Scientist: What surface does this antibody Fv cover on its target, the antibiotic biosynthesis monooxygenase from Novosphingobium?

The target is: MPIAIVGQFRIPVENLAAARPLMIAVIQASRAEAGCIEYNYAEDLLDPGLIRVSEIWESREHLAAHFKSAHMQRWIAERADLGLSSRQVTGFAAERGEPL

The starting design is: VH: QVQLQQSDAELVKPGASVKISCKASGYTDDYGYIHWAKQKPEQGLEWIGYIRPSKGKTKYNEKFKGKATLTADKSSSTAYMQLNSLTSEDSAVYFCKRHPYGHWGQGTTLTVSS VL: DIQMTQSPASLSVSVGETVTITCRASENISFDLAWYQQKQGKSPQLLVYAAFVLEDGVPSRFSGSGSGTQYSLKINSLQSEDFGSYYCQHEDGLVLTFGGGTRLEIK

In silico complex, binder last:
């Protein structure tokens, strides 16, 4: 059963320039994982430093493998150094979606 | 593999200071943070603070400001915690822990005895 | 500051029983929760991270679940080596918060 992730986190504005290449790296590596359907971080246009998160995984097992990956373990360490805060994400178990 | 090796147990008198070490090995990056925690016998864990060894940045739980001082020596991959003005309330096991998850030192037992 | 309330504080159970330990956060912590086992005289050992991801080498009878403010560790068919203390941990901006712990004892 697919799992959708919707959420957000903050990076201090003074750290955004350093954060962007690191976020690009984890996004690219995550998109290459088996079972990754979508993996996105986006900067909020109205709130500098707020990063919006959307992910879709084919299964809970794929999401678990993602958390065990070397690139995700590295990102978890890097984002702490960048001062990441206010992380709020929600996972939804969902049936297969259809194009609208 | 990755390891955190702490210094040996200490038996000290009230009013003294001690310095506990935590040597990291097997890590290939410099993004790690070293956290310290206190555990009294039969009690839970209290967070003391952290140090970013590569930059010397520290943060303390307010409860431990003035009691604990965190330092690091990057060249030896060792973090230190100094505890000052020891009393019997400081008798505990002290752990170091590396961020992110999972890697704890073996603990250092401190006994403060008159 | 985020507070973590862990329950129960202690539990007497027999081998073969199923145990559930709960950790409640004062606000949404978004799966940023780990579970540790601590045997007497030893350091904590990681069981579960990201609320539901089982650490390599941990038996499958352990599982984590929950979301938002409520999280649980479940031990199916408890074994004699599972007795000890259990702690949840949350991290927010490098500030660690531990639950008060659960002592799991032989009945």
């Amino acid at each position: 059963m697919p799992i959708a992730i919707v959420g957000q986190f903050r990076i201090p504005v003074e750290n955004l320039a350093a954060a962007r290449p690191l976020m690009i790296a984890v996004i690219q590596a995550s998109r290459a994982e088996a079972g990754c359907i979508e993996y996105n971080y986006a900067e909020d246009l109205l709130d500098p430093g707020l990063i919006r998160v959307s992910e879709i995984w084919e299964s809970r097992e794929h999401l678990a493998a993602h958390f065990k990956s070397a690139h995700m373990q590295r990102w978890i360490a890097e984002r702490a150094d960048l001062g990441l805060s206010s992380r709020q994400v929600t996972g939804f178990a969902a049936e297969r979606g259809e194009p609208l | 593999q990755v390891q955190l090796q702490q210094s040996d147990a200490e038996l000290v008198k009230p009013g003294a200071s001690v310095k506990i070490s935590c040597k990291a090995s097997g890590y290939t990056d410099d993004y790690g943070y070293i956290h310290w925690a206190k555990q009294k016998p039969e009690q839970g864990l209290e967070w003391i603070g952290y140090i970013r060894p590569s930059k010397g940045k520290t943060k303390y739980n307010e409860k431990f400001k003035g009691k604990a001082t965190l330092t690091a020596d990057k060249s030896s991959s060792t973090a230190y915690m100094q505890l000052n003005s020891l009393t019997s309330e400081d008798s505990a096991v002290y752990f170091c822990k590396r961020h992110p998850y999972g890697h704890w030192g073996q603990g250092t037992t401190l006994t403060v005895s008159s | 500051d985020i507070q973590m309330t862990q329950s129960p504080a202690s539990l007497s159970v027999s081998v073969g029983e199923t145990v559930t330990i709960t950790c409640r956060a004062s606000e949404n912590i978004s799966f940023d929760l780990a579970w540790y086992q601590q045997k007497q005289g030893k350091s904590p050992q990681l069981l579960v991270y990201a609320a539901f991801v089982l650490e390599d080498g941990v038996p499958s009878r352990f599982s984590g679940s929950g979301s938002g403010t409520q999280y649980s560790l479940k031990i199916n068919s408890l074994q004699s080596e599972d007795f000890g203390s259990y702690y949840c941990q949350h991290e927010d901006g490098l500030v660690l918060t531990f639950g008060g712990g659960t002592r799991l004892e032989i009945k």

Colleague: It covers a largely helical face and an adjoining strand, where hydrophobic side chains lie among charged ones. The heavy chain meets target Ile76 and Asp81, and the light chain reaches target Phe67, Lys68 and Arg87. Numbering is sequential along each chain. Every structure is computed, and every outcome comes from comparing predicted interfaces, with nothing measured. Each variant is built on the best design so far, the parent.

Scientist: What happens with light-chain p.Ser30Lys/p.Tyr49Asn?

Colleague: There is a large predicted loss. In the parent, Ser30 in CDR-L1 hydrogen-bonds to target Arg87 and Val89, while framework Tyr49 rests against target Phe67. The variant cannot be placed reliably, so I can only infer that lysine fits poorly near the arginine, or that asparagine gives up useful aromatic packing.

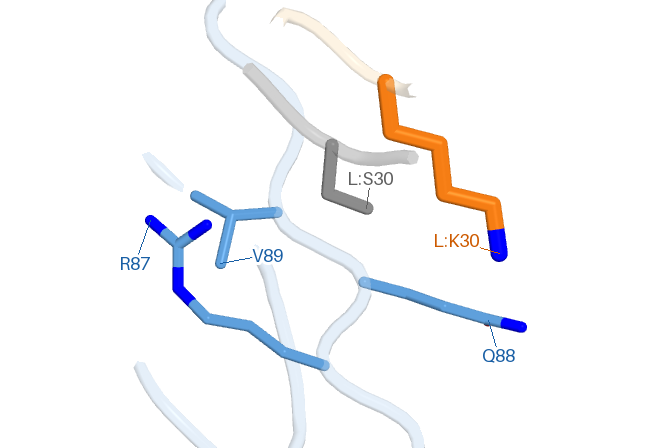
Light-chain p.Ser30Lys, with the old side chain gray, the new one orange, and target Arg87, Gln88 and Val89 blue. Each close-up shows one of several predicted models, with close polar atoms joined by dashes; the text counts only contacts that most of the models share.

Scientist: And light-chain p.Leu54Ile/p.Asp56Ser?

Colleague: The modelled interaction gets weaker. These CDR-L2 residues hold target Lys68, Leu54 through a backbone hydrogen bond and Asp56 through a salt bridge. Both replacements only graze the lysine, and neutral serine cannot complement its charge.

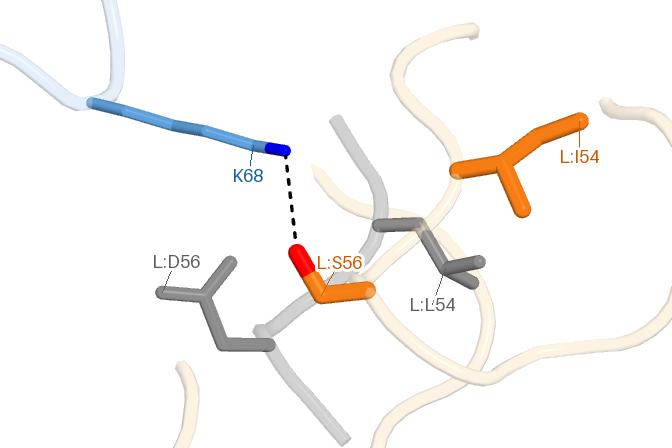
Light-chain p.Leu54Ile/p.Asp56Ser beside target Lys68.

Scientist: How about light-chain p.Ser30Phe/p.Asp32Thr?

Colleague: That is expected to be a weaker binder. Phenylalanine lies against target Gln88 and Val89 without serine's hydrogen bonds, and threonine loses the salt bridge from CDR-L1 Asp32 to target Arg87. Either replacement could be responsible.

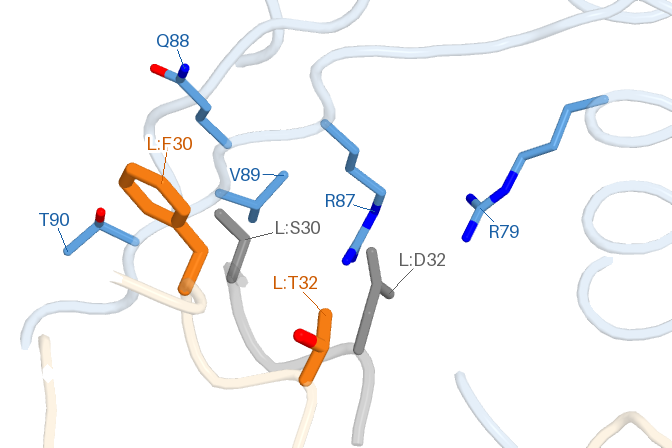
Light-chain p.Ser30Phe/p.Asp32Thr with target Arg87, Gln88 and Val89.

Scientist: What about heavy-chain p.Arg52Lys/light-chain p.Phe31Met?

Colleague: Predicted binding is about the same, so the parent stays. Lysine preserves the CDR-H2 salt bridge to target Asp81. In CDR-L1, position 31 swaps faint contact with target Val89 and Gly91 for faint contact with target Arg60.

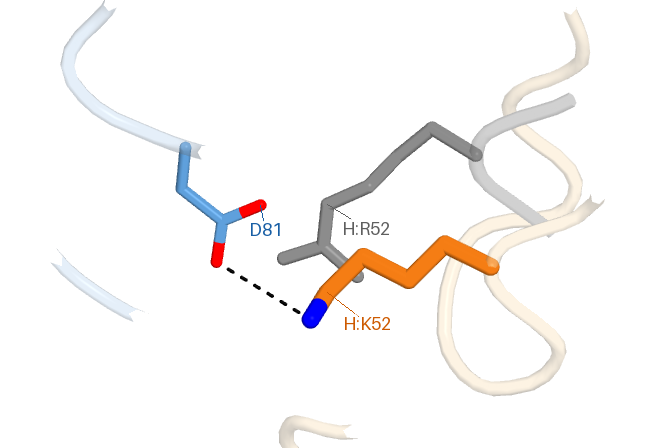
Heavy-chain p.Arg52Lys beside target Asp81.

Scientist: And light-chain p.Ser30Asn/p.Asp56Leu?

Colleague: The modelled interaction gets much weaker. No dependable arrangement emerges, leaving the new contacts unknown. Leucine cannot reproduce aspartate's salt bridge to target Lys68, and asparagine may crowd the strand where serine fits.

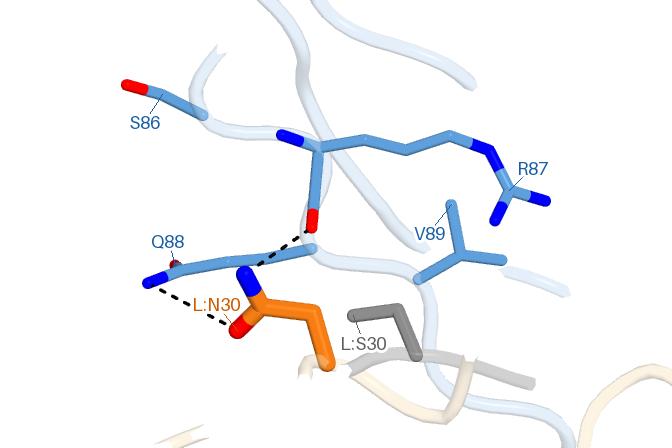
Light-chain p.Ser30Asn near target Arg87, Gln88 and Val89.

Scientist: How does light-chain p.Ser30Met/p.Leu94Lys fare?

Colleague: It brings a large predicted loss, again without a trustworthy structure. Methionine adds bulk beside the target strand, while lysine puts a charge where CDR-L3 Leu94 meets target Ala80. Their effects cannot be separated.

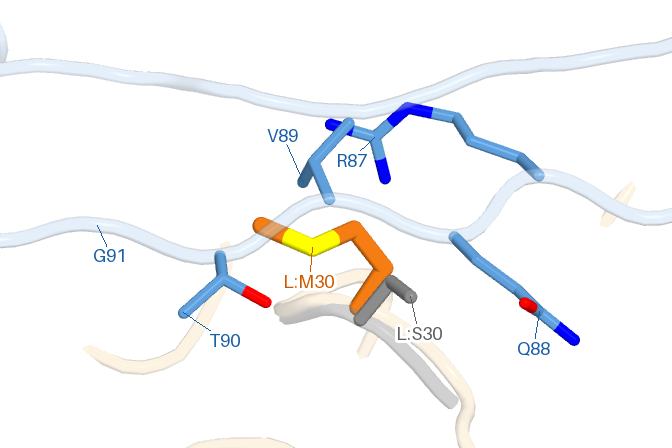
Light-chain p.Ser30Met, overlaid on the parent's pose, with target Arg87 through Gly91.

Scientist: What about heavy-chain p.Tyr33His/p.His99Phe?

Colleague: This is a predicted gain, and the variant becomes the parent. Histidine in CDR-H1 keeps a hydrogen bond to target Asp81. In CDR-H3, phenylalanine extends the packing from target Ile76 to Ala77 as well. A nonpolar ring plausibly suits that helical patch, though both replacements may contribute.

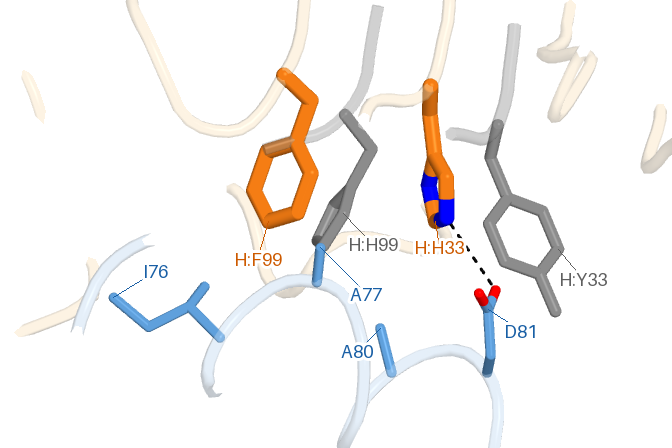
Heavy-chain p.Tyr33His/p.His99Phe with target Ile76, Ala77, Ala80 and Asp81.

Scientist: And heavy-chain p.Arg52Asn/light-chain p.Tyr49Trp?

Colleague: The modelled interaction hardly changes, and neither is kept. Asparagine trades arginine's salt bridge with target Asp81 for a hydrogen bond, suggesting that a neutral polar partner can serve. Tryptophan leans on target Lys68 where tyrosine meets Phe67.

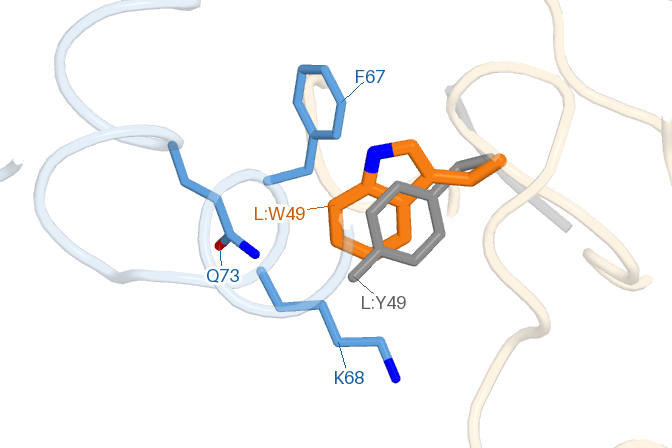
Light-chain p.Tyr49Trp with target Phe67, Lys68 and Gln73.

Scientist: What does heavy-chain p.Tyr31Gln/light-chain p.Ala50Trp do?

Colleague: It is expected to be a much weaker binder. CDR-H1 Tyr31 covers target Gln73, Arg74 and Ala77, whereas glutamine just brushes Ala77. Tryptophan in CDR-L2 keeps alanine's contact with target Phe67 and adds Leu63, but light-chain Tyr49 and Phe52 both lose Phe67, perhaps crowded out. New contacts, including a salt bridge from light-chain Glu55 to target Lys68, do not compensate.

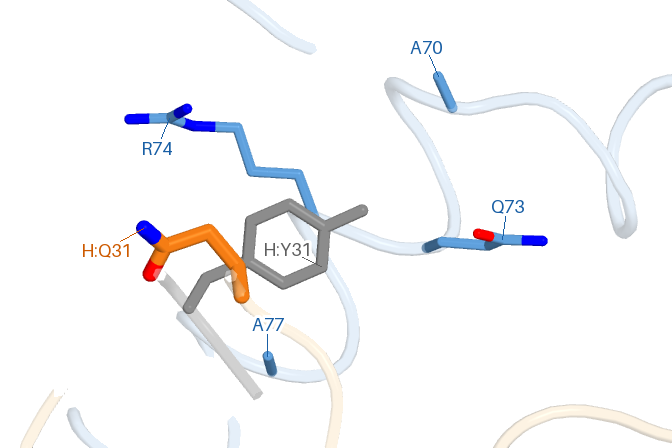
Heavy-chain p.Tyr31Gln near target Gln73, Arg74 and Ala77.

Scientist: And heavy-chain p.Arg52Gly/p.Phe99Ile?

Colleague: A large predicted loss follows. Glycine drops the salt bridge to target Asp81, and isoleucine keeps target Ile76 but loses Ala77. The binder shifts and its contacts rearrange, with heavy-chain His33 losing its hydrogen bond to Asp81. That acid may be left short of polar partners.

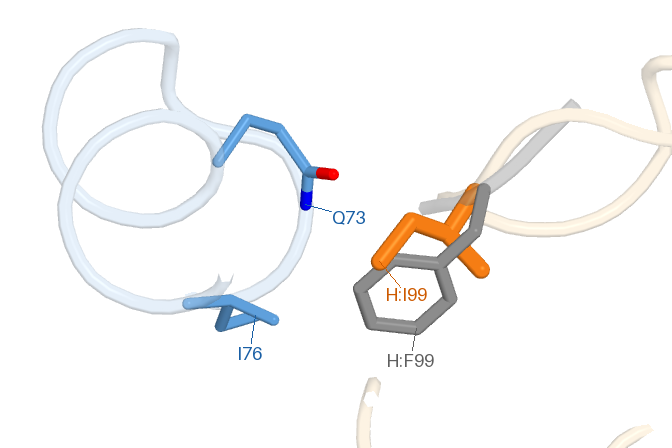
Heavy-chain p.Phe99Ile near target Gln73 and Ile76, with the parent overlaid on the variant's pose.

Scientist: How about heavy-chain p.Phe99Trp/p.Tyr101Phe?

Colleague: The modelled interaction gets weaker. Tryptophan retains target Ile76 and Ala77 and adds Ala80, while CDR-H3 position 101 meets target Gln73 with either ring. The contacts do not explain this result.

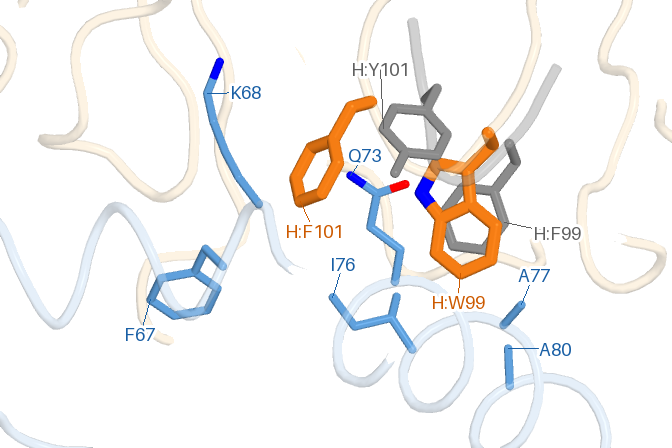
Heavy-chain p.Phe99Trp/p.Tyr101Phe with target Gln73, Ile76, Ala77 and Ala80.

Scientist: What happens with light-chain p.Ala50Gly/p.Phe52Arg?

Colleague: The predicted loss is large, and the variant's placement is uncertain. In the parent, Ala50 touches target Phe67, and CDR-L2 Phe52 spans target Arg60, Leu63, Ala64 and Phe67. Glycine removes a methyl group, and arginine probably suits a mostly hydrophobic patch with a positive edge poorly.

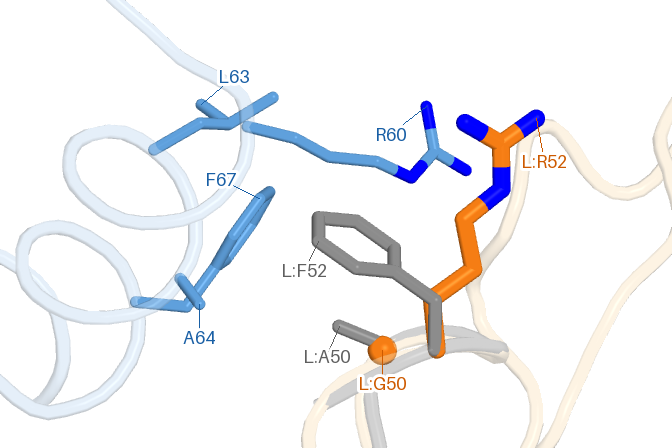
Light-chain p.Ala50Gly/p.Phe52Arg, overlaid on the parent's pose, with target Arg60, Leu63, Ala64 and Phe67.

Scientist: And light-chain p.Leu94Asn/p.Leu96Arg?

Colleague: The modelled interaction gets stronger, and both CDR-L3 replacements join the parent. Their own contacts are slight: position 94 goes from skimming target Ala80 to skimming Gly83, Leu84 and Ser85, and position 96 goes from no consistent contact to brushing Ala80. The benefit may be indirect, since heavy-chain His33 gains a hydrogen bond to the backbone of target Ala77, and heavy-chain Tyr50 gains one to target Asp81.

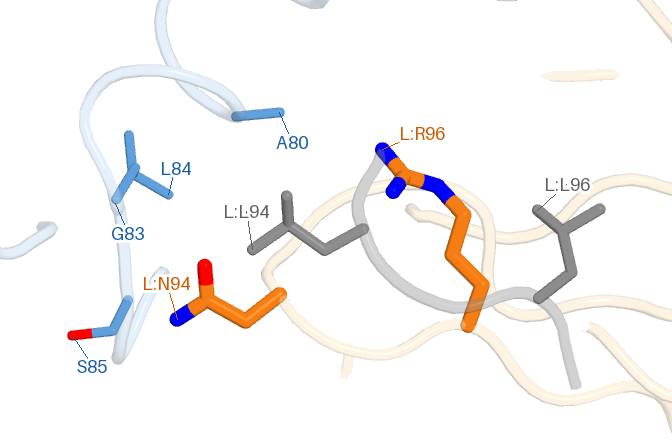
Light-chain p.Leu94Asn/p.Leu96Arg with target Ala80, Gly83, Leu84 and Ser85.

Scientist: What about light-chain p.Phe52Ala/p.Val53Arg?

Colleague: That variant is expected to be a weaker binder. Alanine gives up phenylalanine's broad packing. Valine lies against target Ala64, Phe67 and Lys68, but arginine keeps only Ala64 and brings a like charge near target Arg60. Light-chain Ala50 also loses Phe67, so reduced hydrophobic cover is a likely cause.

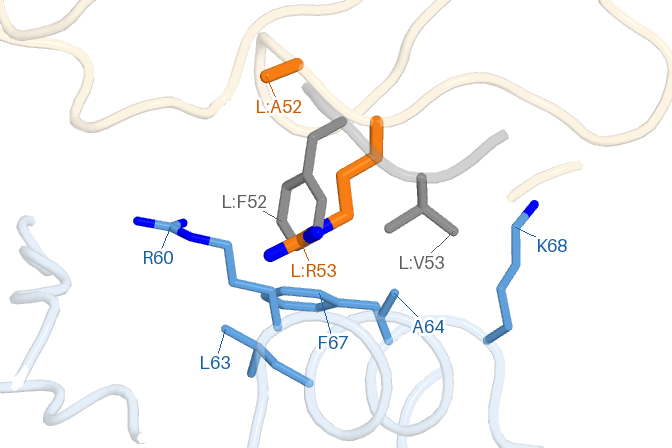
Light-chain p.Phe52Ala/p.Val53Arg with target Arg60, Ala64, Phe67 and Lys68.

Scientist: How does light-chain p.Asn28Gln/p.Ala50Val fare?

Colleague: Predicted binding is essentially level, so the parent stands. Glutamine in CDR-L1 settles against target Gln88, which asparagine scarcely reaches, and valine keeps alanine's contact with target Phe67. Light-chain Asn94 gains a hydrogen bond to the backbone of target Leu84, while light-chain Val53 loses Phe67, so the changes may cancel.

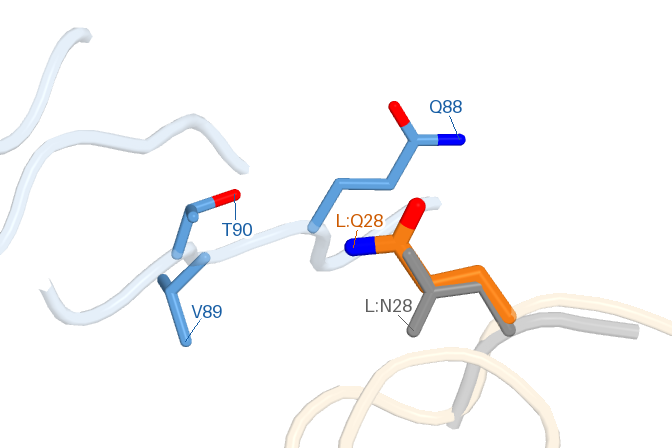
Light-chain p.Asn28Gln near target Gln88, Val89 and Thr90.

Scientist: And heavy-chain p.Tyr101Gly/light-chain p.Ser30Gly?

Colleague: It gives a predicted gain, and both are kept. Tyrosine's packing against target Gln73 fades, and serine's hydrogen bonds to target Arg87 and Val89 disappear. However, heavy-chain Tyr50 now meets target Ala80 and hydrogen-bonds to the backbone of Asp81, and light-chain Phe31 reaches target Phe67. One or both glycines may give their neighbours room to settle.

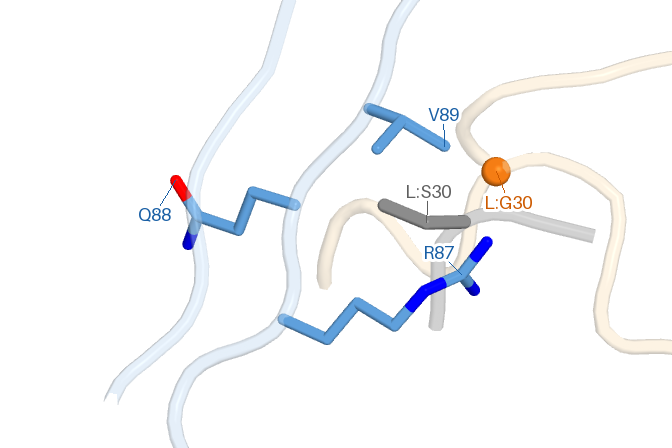
Light-chain p.Ser30Gly near target Arg87, Gln88 and Val89.

Scientist: Which design is best overall?

Colleague: That one, which is expected to be a much stronger binder than the start and has a confidently predicted interface. It carries heavy-chain p.Tyr33His/p.His99Phe/p.Tyr101Gly and light-chain p.Ser30Gly/p.Leu94Asn/p.Leu96Arg.

Its sequence is: VH: QVQLQQSDAELVKPGASVKISCKASGYTDDYGHIHWAKQKPEQGLEWIGYIRPSKGKTKYNEKFKGKATLTADKSSSTAYMQLNSLTSEDSAVYFCKRFPGGHWGQGTTLTVSS VL: DIQMTQSPASLSVSVGETVTITCRASENIGFDLAWYQQKQGKSPQLLVYAAFVLEDGVPSRFSGSGSGTQYSLKINSLQSEDFGSYYCQHEDGNVRTFGGGTRLEIK

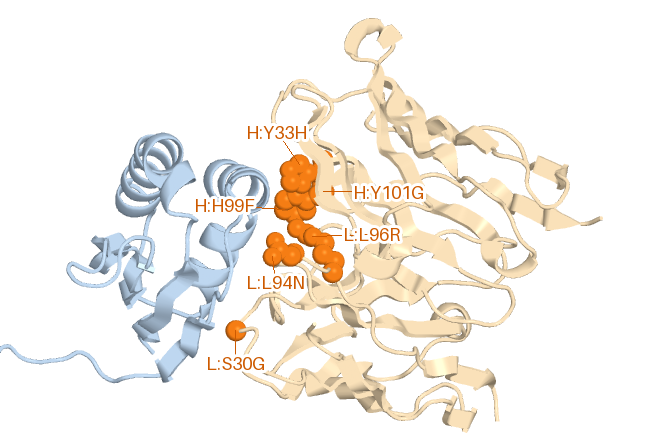
The whole final complex, with the target pale blue, the binder pale orange, and side chains that differ from the start as orange spheres.

Scientist: So what does this target want from a binder?

Colleague: The predictions favor covering two hydrophobic patches and pairing the charges around them. Target Phe67 and its neighbours take aromatic light-chain Phe31, Tyr49 and Phe52, with small nonpolar residues at 50 and 53. Target Ile76 and Ala77 take heavy-chain Phe99. Target Asp81 suits hydrogen-bond donors at heavy-chain 33, 50 and 52, while light-chain Asp32, Asp56 and Asp92 pair with target Arg87, Lys68 and Arg79, respectively.

They also favor glycines at light-chain 30 and heavy-chain 101 together, and light-chain Asn94 with Arg96. They argue against anything larger than serine at light-chain 30, tryptophan at light-chain 50 or heavy-chain 99, arginine at light-chain 52 or 53, and stripping target charges of their partners. Because the replacements come in pairs, each single-position preference remains an inference.